Designing a minibinder for a SWIM-type domain-containing protein

This site mixes aromatic and aliphatic side chains with lysines and arginines, so a binder has to cover greasy surface without stranding the nearby charges away from water. The target is a SWIM-type domain-containing protein from Microgastrinae, and the sequence may represent just one domain of it.

Target sequence: MNSIPGTSGSNQTVDSLIVKQKGISRHVLNKLAKDFKKEQKFTDLSLVSLYSAFGDVFDRALSLYESSKISKIIAVDPNAQGVWKEINSSRWLLEVQGLSGEAYIIFPNVNYCPCAAFKYQVLRDQSDQTCKHVLAAWLASLDPSKVTEKHITREQFKNLLLYQVSEK

Starting minibinder, 64 residues: VSESEFGGLNLETVKAIAASLAARLAEIPPDNRDELTVDLRIRYGVVSTVADDLQEFEEEEAQQ

Modelled complex:
Amino acid sequence: MNSIPGTSGSNQTVDSLIVKQKGISRHVLNKLAKDFKKEQKFTDLSLVSLYSAFGDVFDRALSLYESSKISKIIAVDPNAQGVWKEINSSRWLLEVQGLSGEAYIIFPNVNYCPCAAFKYQVLRDQSDQTCKHVLAAWLASLDPSKVTEKHITREQFKNLLLYQVSEK
Amino acid sequence: VSESEFGGLNLETVKAIAASLAARLAEIPPDNRDELTVDLRIRYGVVSTVADDLQEFEEEEAQQ
């Protein structure tokens, strides 16, 4: 197997590792996101497309989103808070809480979640394109009205990233 | 503070972990669906994403 980095961008490596298992069609989600931003709601056609593509997973994702179980984690600099927030606007994480209180950190634009549904239905069985947590995070990126912002320091954000690598 | 609490993890060690996982995955056929392989792919996805994010934070710090 040759080099893993592809020619189409920095995110190709993650999608390449699961390409045989069929990831989410980013083109479809990007189109629906564009339509949502234009209409400020999901049209009936967009809803049909979402239910056709994701089935019950979309219904569960919508329920999670509407229950206010999603937080957007943003790094800020206390000494230059306005400037830091403005500079770092492309760096955030989403925290999605399950019904039992467990929390999943979702990276924007990455089709990955450590939950059992992603492990078994997406990666092993390839019967689903994604899990409800990833899709709920995508909904939160379109309409943050039910999302709580959590501001943490740059150092805390880096520690959160390192925690995702550490064995728990 | 943070590096010692996580067993010396930093950008360099995270990149090394990612490279090690990639090397292990390179020896496995892409259509292998064993649970251990699935777990390895999941871990590689997380580690490589963390490395990318840490790299961008450190590059931003170097710009300040």
């Amino acid at each position: 197997m040759n080099s893993i980095p592809g020619t189409s961008g920095s995110n190709q490596t993650v999608d390449s590792l699961i390409v045989k298992q069929k990831g989410i069609s980013r083109h479809v989600l990007n189109k629906l996101a564009k339509d949502f931003k234009k209409e400020q709601k999901f049209t009936d056609l967009s809803l049909v497309s979402l239910y056709s593509a994701f089935g019950d997973v979309f219904d569960r994702a919508l329920s999670l989103y509407e229950s206010s179980k999603i937080s957007k984690i943003i790094a800020v600099d206390p000494n230059a808070q306005g400037v830091w927030k403005e500079i770092n606007s492309s760096r955030w994480l989403l925290e999605v809480q399950g019904l039992s209180g467990e929390a999943y950190i979702i990276f924007p634009n990455v089709n990955y979640c450590p939950c059992a549904a992603f492990k078994y239905q997406v990666l092993r069985d390839q019967s689903d394109q994604t899990c409800k947590h990833v899709l709920a995070a995508w909904l939160a990126s379109l309409d943050p009205s039910k999302v709580t912002e959590k501001h943490i320091t740059r150092e805390q954000f880096k520690n959160l990233l390192l925690y995702q690598v550490s064995e728990k | 503070v943070s590096e010692s609490e996580f067993g010396g993890l930093n950008l360099e060690t995270v990149k090394a972990i990612a490279a090690s996982l990639a090397a292990r995955l390179a020896e496995i056929p892409p259509d292998n669906r064993d649970e251990l392989t699935v777990d390895l792919r999941i871990r590689y996805g997380v580690v490589s994403t963390v490395a990318d994010d840490l790299q961008e934070f450190e590059e931003e710090e170097a710009q300040q």

All structures and binding outcomes here are computed predictions, not measurements. Each step mutates the current lead, meaning the best design so far. Mutated residues belong to the binder, and their contact partners belong to the target.

Step 1. p.Ile42Lys + p.Leu54Ile changes two residues in helix 2: Ile42 rests on target Tyr112 and Leu123, and Leu54 on Lys158, Leu161 and Leu162. The calculation strongly disfavors the pair, so the starting design stays. No reliable pose emerges. A charge against nonpolar surface is a plausible cause, though branching near the backbone at position 54 could also hurt.

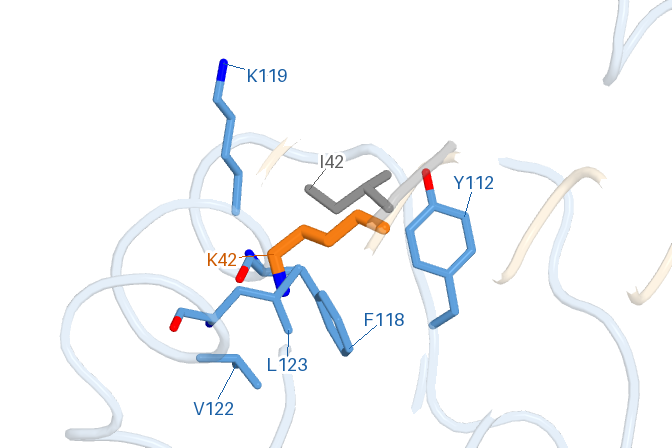
p.Ile42Lys overlaid on the earlier pose, with the old side chain gray, the new one orange, and target residues including Tyr112, Phe118 and Leu123 blue. Throughout, dashed lines are the polar contacts of just the one model drawn; a bond that most other predictions lack is treated as absent in the text.

Step 2. In p.Ile17Met + p.Phe57Ile, Ile17 of helix 1 has no stable partner, while Phe57 of helix 2 touches target Ala75, Asn88, Arg91, Arg154, Phe157, Lys158 and Leu161. The pair is expected to enhance affinity and becomes the current lead. Ile57 settles on Phe157 and Lys158, Met17 grazes Val165, and binder Phe6 gains Ser166. The smaller side chain may fit more easily, but the contacts do not clearly explain the gain.

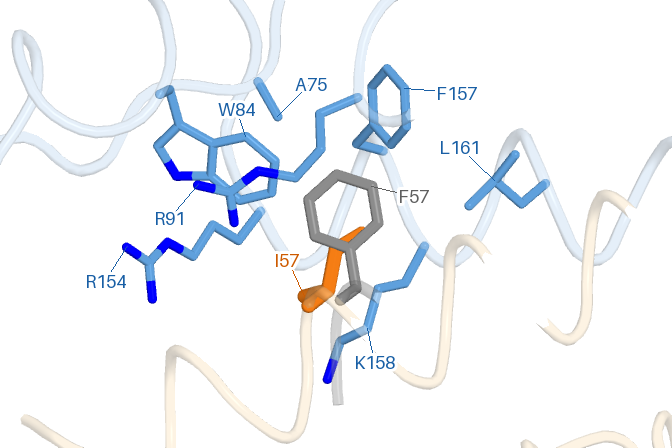
p.Phe57Ile with target Arg154, Phe157, Lys158 and Leu161.

Step 3. p.Val14Asn + p.Arg33Ser + p.Ile57Phe alters a helix 1 valine brushing target Leu162 and Val165, a loop arginine against Gln126, and the isoleucine on Phe157 and Lys158. Predicted affinity drops sharply, and the set is discarded. The binder cannot be placed with confidence. Since the starting design accommodates Phe57, the polar replacement at position 14 is a reasonable suspect.

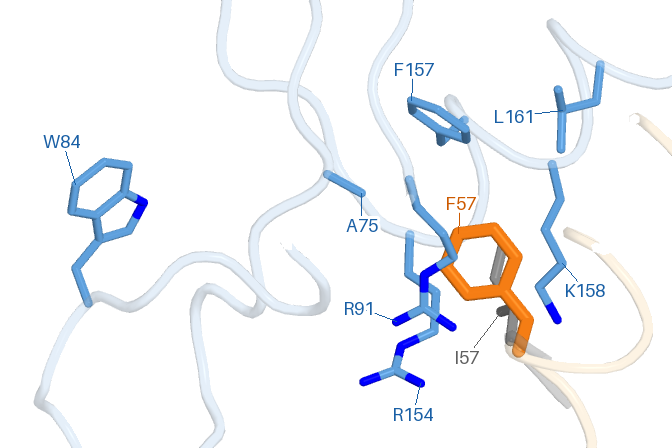
p.Ile57Phe with target Trp84, Arg91, Phe157 and Lys158.

Step 4. p.Leu54Glu + p.Glu60Phe acts on helix 2, where Leu54 lies against target Lys158 and Leu161 and Glu60 forms a salt bridge with Arg91. This is heavily disfavored by the calculation, and the current lead stands. There is no dependable pose to inspect, but burying a carboxylate beside Leu161 and removing an ion pair could both be costly.

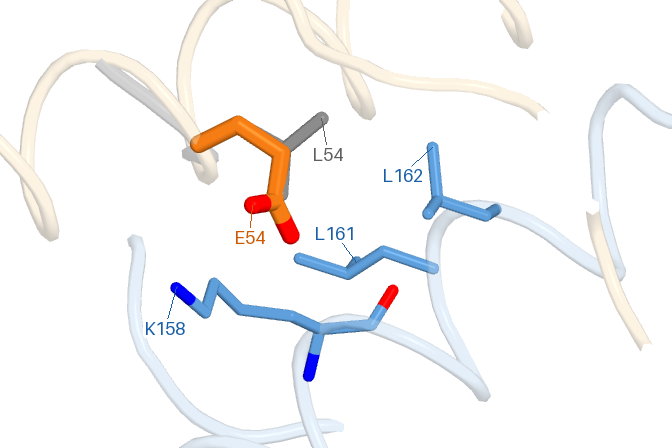
p.Leu54Glu overlaid on the earlier pose, with target Lys158, Leu161 and Leu162.

Step 5. p.Leu9Gln + p.Val50Ala replaces a loop leucine touching target Ser166 and a helix 2 valine nestled among Phe107, Leu161 and Val165. A large reduction in affinity is expected, so neither is kept. Ala50 no longer reaches Val165, Gln9 has no lasting contact, and binder Phe6 loses Leu162, Tyr163 and Ser166. Binder Asn10 picks up Leu162, which is probably poor compensation for so much nonpolar packing.

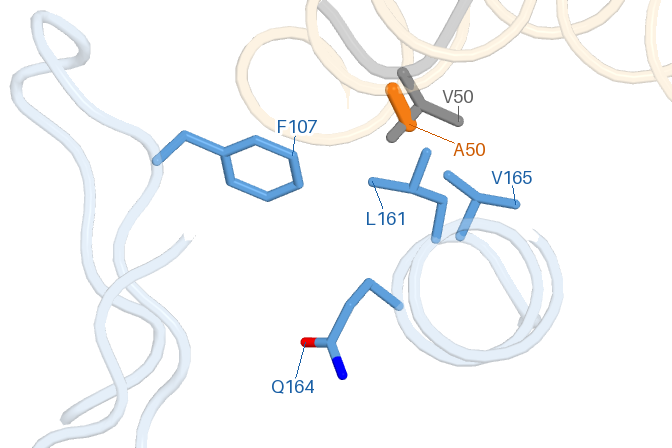
p.Val50Ala with target Phe107, Leu161 and Val165.

Step 6. p.Glu5Asp + p.Val46Ile shortens a loop residue with no regular partner and enlarges a helix 2 residue lying on target Phe107 and Tyr112. The calculation favors this design, making it the current lead. Asp5 remains free and Ile46 keeps both rings, while binder Phe6 loses Ser166 and binder Ile57 loses Phe157. The extra carbon may fill space against the aromatics, although its effect is not isolated.

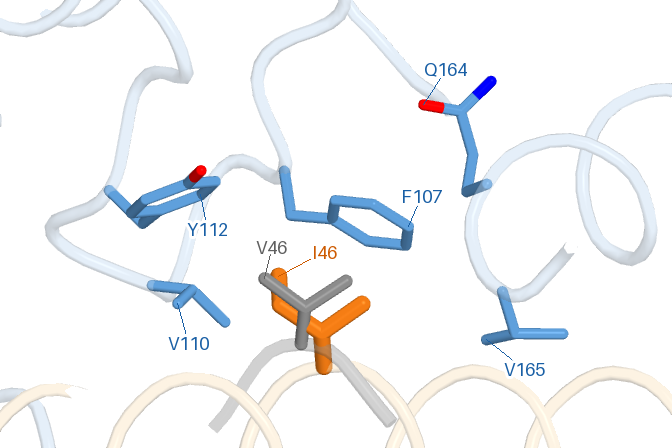
p.Val46Ile with target Phe107, Val110 and Tyr112.

Step 7. p.Ile46Gln + p.Leu54Met changes that same contact with target Phe107 and Tyr112, along with the leucine on Lys158, Leu161 and Leu162. The mutations are expected to reduce affinity greatly and are dropped. In a shifted pose, Gln46 loses Phe107 and Met54 loses Leu162. A new salt bridge from binder Glu35 to Lys119 apparently cannot make up for the poorer hydrophobic fit.

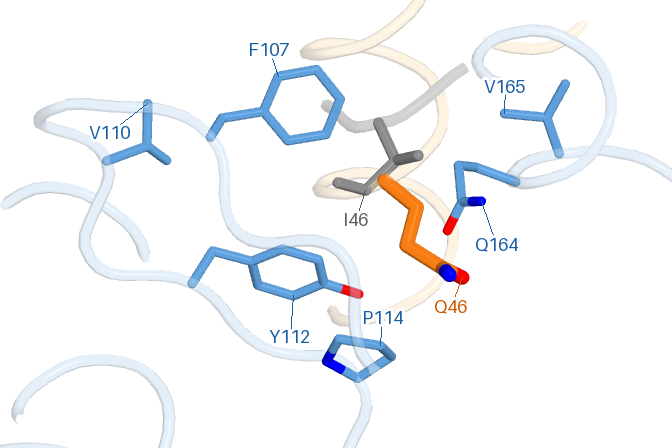
p.Ile46Gln with target Phe107, Tyr112 and Pro114.

Step 8. p.Asn10Ser + p.Arg33Ala + p.Thr49Asp involves two loop residues and one in helix 2. Asn10 skims target Leu162, Arg33 lies against the like-charged Lys20 and makes a backbone hydrogen bond to Gln126, and Thr49 sits on Phe107. The calculation strongly disfavors the set, leaving the current lead in place. Ser10 disengages, Ala33 only brushes Lys22 and Gln126, and binder Gln64 loses its hydrogen bond to Arg154. Asp49 remains on Phe107, probably an uncomfortable place for a charge.

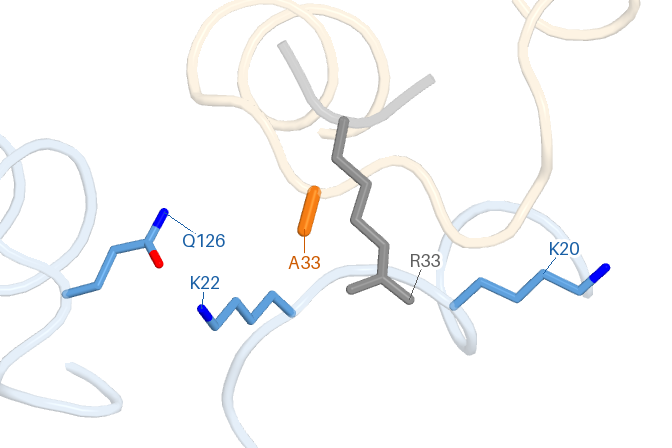
p.Arg33Ala with target Lys20, Lys22 and Gln126.

Step 9. p.Glu35Gln + p.Arg41Gln + p.Glu61Gln neutralizes three helix 2 charges. Glu35 leans on target Arg124, Arg41 has no consistent partner, and Glu61 touches Arg154 and pairs with Lys158, close to Glu155. Affinity is predicted to fall, so these are not retained. The pose moves, leaving Gln35 and Gln41 with only glancing contacts. Gln61 keeps Arg154 but lacks the salt bridge, which may matter more than relieving repulsion from Glu155.

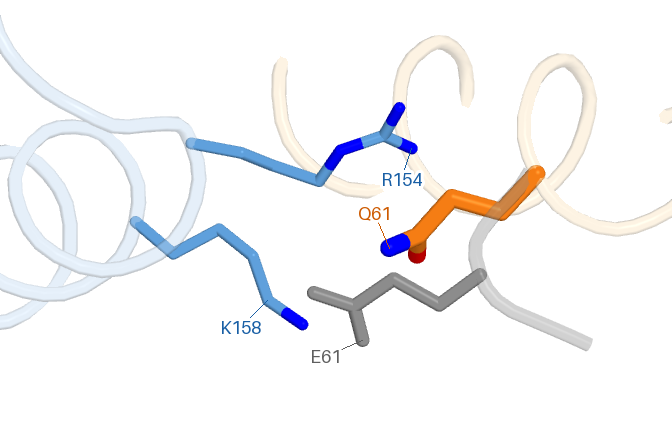
p.Glu61Gln with target Arg154 and Lys158.

Step 10. p.Glu35Asp + p.Glu56Gln modifies two helix 2 acids: Glu35 rests on target Arg124, and Glu56 has a hydrogen bond to Asn88 and a salt bridge with Arg91. The pair is disfavored by the calculation and set aside. Asp35 hardly reaches Arg124, and Gln56 retains just a hydrogen bond to Arg91. The pose also shifts, costing binder Arg33 its Gln126 bond and binder Leu54 its Leu162 contact, so the penalty may be spread out.

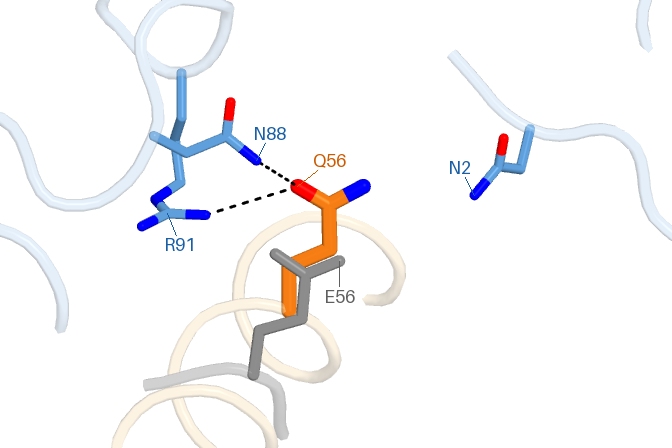
p.Glu56Gln with target Asn2, Asn88 and Arg91.

Step 11. p.Phe6His + p.Asn10Tyr changes the N-terminal loop, where Phe6 covers target Asn159, Leu162 and Tyr163 and Asn10 grazes Leu162. Expected affinity is much lower, and the current lead holds. Tyr10 settles on Leu162 in an altered pose, but His6 has no stable contact and binder Leu9 leaves Ser166. The more polar imidazole probably suits this patch less well than a phenyl ring.

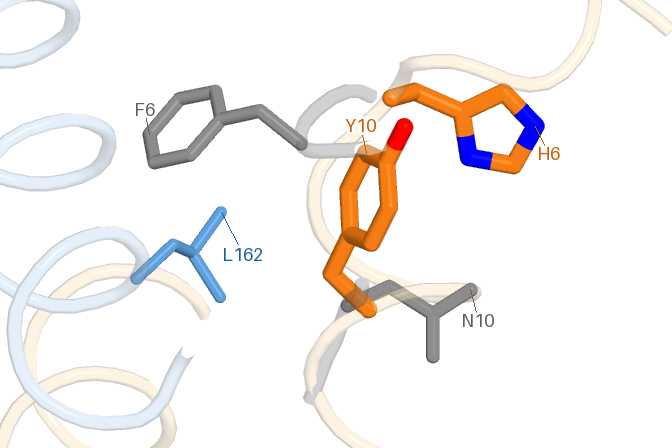
p.Phe6His + p.Asn10Tyr near target Leu162, with the old binder overlaid on the new pose.

Step 12. p.Phe6Val + p.Thr49Tyr shrinks the loop residue on target Asn159, Leu162 and Tyr163 and enlarges the helix 2 residue on Phe107. The calculation disfavors the combination, which is not kept. Val6 retains its partners, Tyr49 adds Val110, and binder Val1 reaches Asn159 and Tyr163, while the pose shifts and binder Asp53 leaves Arg91. These contacts offer no clear explanation.

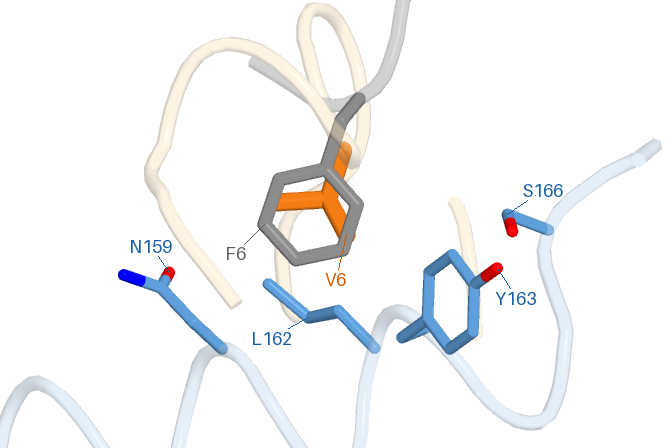
p.Phe6Val with target Asn159, Leu162 and Tyr163.

Step 13. p.Asp39Leu + p.Gly45Glu + p.Asp53Met runs along helix 2. Asp39 lightly touches target Leu123, Gly45 has no persistent contact, and Asp53 lies against Arg91. This set is expected to enhance affinity, and all three mutations enter the current lead. Met53 reaches Leu93 and Leu161, Leu39 skims Tyr112 and Leu123, and Glu45 brushes Val110 and Asn111. Binder Ile57 trades Arg91 for Phe157, binder Glu60 gains Trp84, and binder Leu54 loses Leu162. Hydrophobic burial by methionine is a likely contributor, and replacing glycine may also steady the helix.

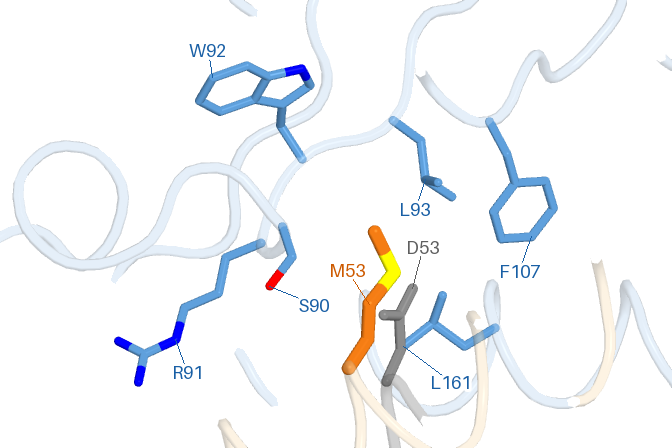
p.Asp53Met with target Arg91, Leu93, Phe107 and Leu161.

Step 14. p.Pro30Trp + p.Arg33Glu alters the loop between the helices. Pro30 has no steady partner, while Arg33 makes backbone-mediated hydrogen bonds with target Lys20 and Gln126. The calculation is essentially indifferent, so the current lead stays. Trp30 finds no partner, and Glu33 keeps the Gln126 bond. An interaction made through backbone may explain why reversing the charge is tolerated.

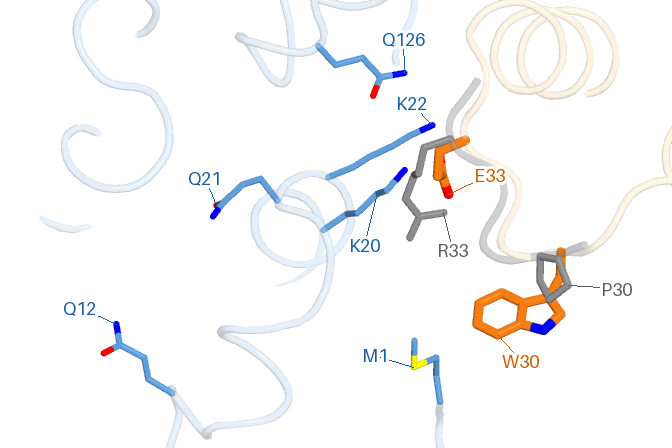
p.Pro30Trp + p.Arg33Glu with target Lys20, Gln21, Lys22 and Gln126.

Step 15. p.Glu35Trp + p.Arg41Phe + p.Val50Ile makes helix 2 more hydrophobic. Glu35 contacts target Leu123 and Arg124, Arg41 is unengaged, and Val50 sits among Phe107, Leu161 and Val165. Reduced affinity is predicted, and the set is dropped. Trp35 and Ile50 keep the same partners and Phe41 finds target Val14 and Ile18, but binder Val38, Val47 and Thr49 lose Leu123, Val165 and Phe107, respectively. The added bulk may prop the helix away from the surface.

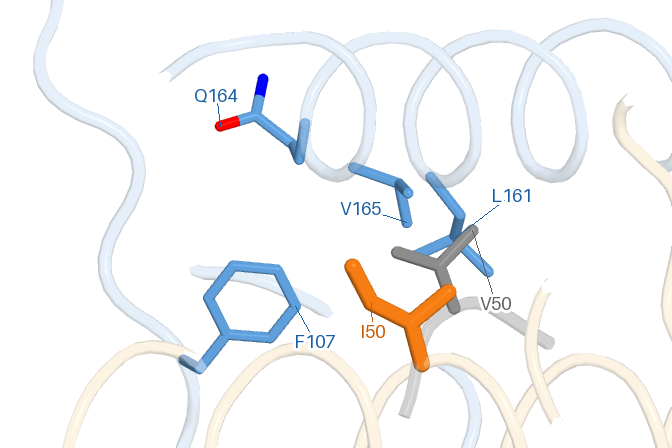
p.Val50Ile with target Phe107, Leu161 and Val165.

Step 16. p.Met17Ile + p.Arg24Glu + p.Glu56Gln spans both helices. Met17 grazes target Val165, Arg24 has no regular contact, and Glu56 now only skims Asn88 and Arg91. Expected affinity is about the same, and the current lead is retained. Ile17 still brushes Val165, Glu24 stays free, and Gln56 hydrogen-bonds to Arg91. These positions seem peripheral in this design, hinting that Ile57 matters more than Met17 in step 2.

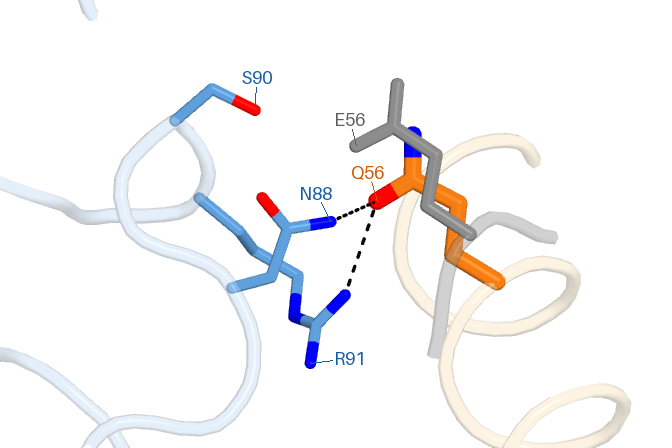
p.Glu56Gln with target Asn88, Ser90 and Arg91.

Step 17. p.Arg43Lys + p.Glu60Lys replaces two hydrogen-bonding residues of helix 2: Arg43 bonds to the backbone of target Val165, and Glu60 bonds to and rests on Trp84. The calculation shows no real preference, so neither is adopted. Lys43 disengages, Lys60 lies on Ile87, and binder Met53 gains Phe157. The hydrogen bonds may be worth little, or the new packing may offset their loss.

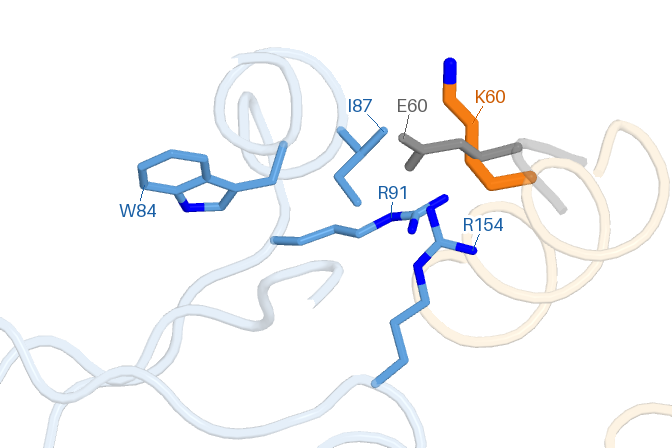
p.Glu60Lys with target Trp84, Ile87 and Arg91.

Step 18. p.Asn10Ile + p.Ile57Arg changes the loop residue brushing target Leu162 and the helix 2 residue among Trp84, Arg154, Phe157 and Lys158. It is strongly disfavored by the calculation and discarded. No trustworthy pose results. Arginine would bring positive charge into a partly aromatic site flanked by two basic residues, a likely source of trouble.

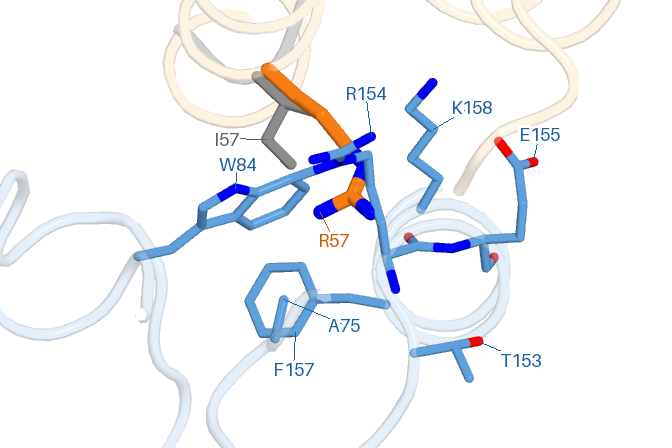
p.Ile57Arg overlaid on the earlier pose, with target Trp84, Arg154, Phe157 and Lys158.

The best design overall comes from step 13 and carries p.Glu5Asp + p.Ile17Met + p.Asp39Leu + p.Gly45Glu + p.Val46Ile + p.Asp53Met + p.Phe57Ile. The calculation favors it over the start by a wide margin and models its interface with confidence.

Final sequence: VSESDFGGLNLETVKAMAASLAARLAEIPPDNRDELTVLLRIRYEIVSTVADMLQEIEEEEAQQ

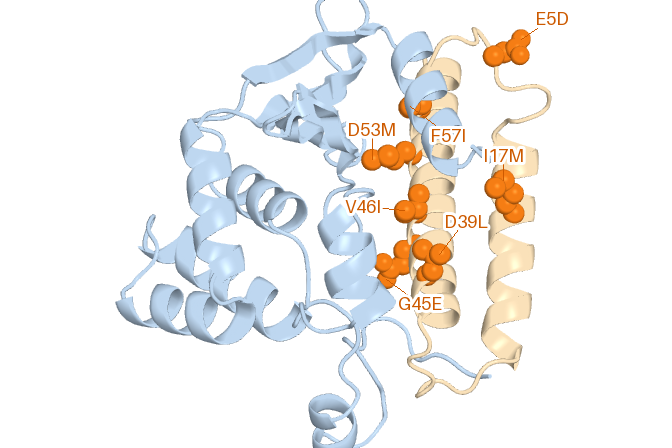
The final complex, with the target pale blue, the binder pale orange, and side chains that differ from the start as orange spheres.

So what does this target want? Because the mutations come in groups, preferences at single positions remain inferences. The predictions favor a stripe of medium-sized nonpolar side chains along binder helix 2: Ile42 on target Tyr112 and Phe118, Ile46 on Phe107 and Tyr112, and Val50 among Phe107, Leu161 and Val165. The stripe continues with binder Met53 on target Leu93 and Leu161, Leu54 on Lys158 and Leu161, and Ile57 beside Trp84 and Phe157.

Around that stripe, the predictions favor keeping binder Phe6 on target Leu162 and Tyr163, with Leu9 on Ser166, and an acid at binder position 61 to pair with Arg154 and Lys158. Binder positions 17, 24, 30, 33, 43, 56 and 60 accept the replacements tried in the final design with little computed change.

The changes to avoid, going by the calculation, are charged or strongly polar side chains at binder positions 42, 46, 54 and 57, and probably an acid at 49. Shape seems to count as well, since every variant that replaces Val50 or Leu54 is disfavored, even when the replacement is nonpolar. Added hydrophobic bulk appears to be favored only where it leaves the rest of the helix seated on the target.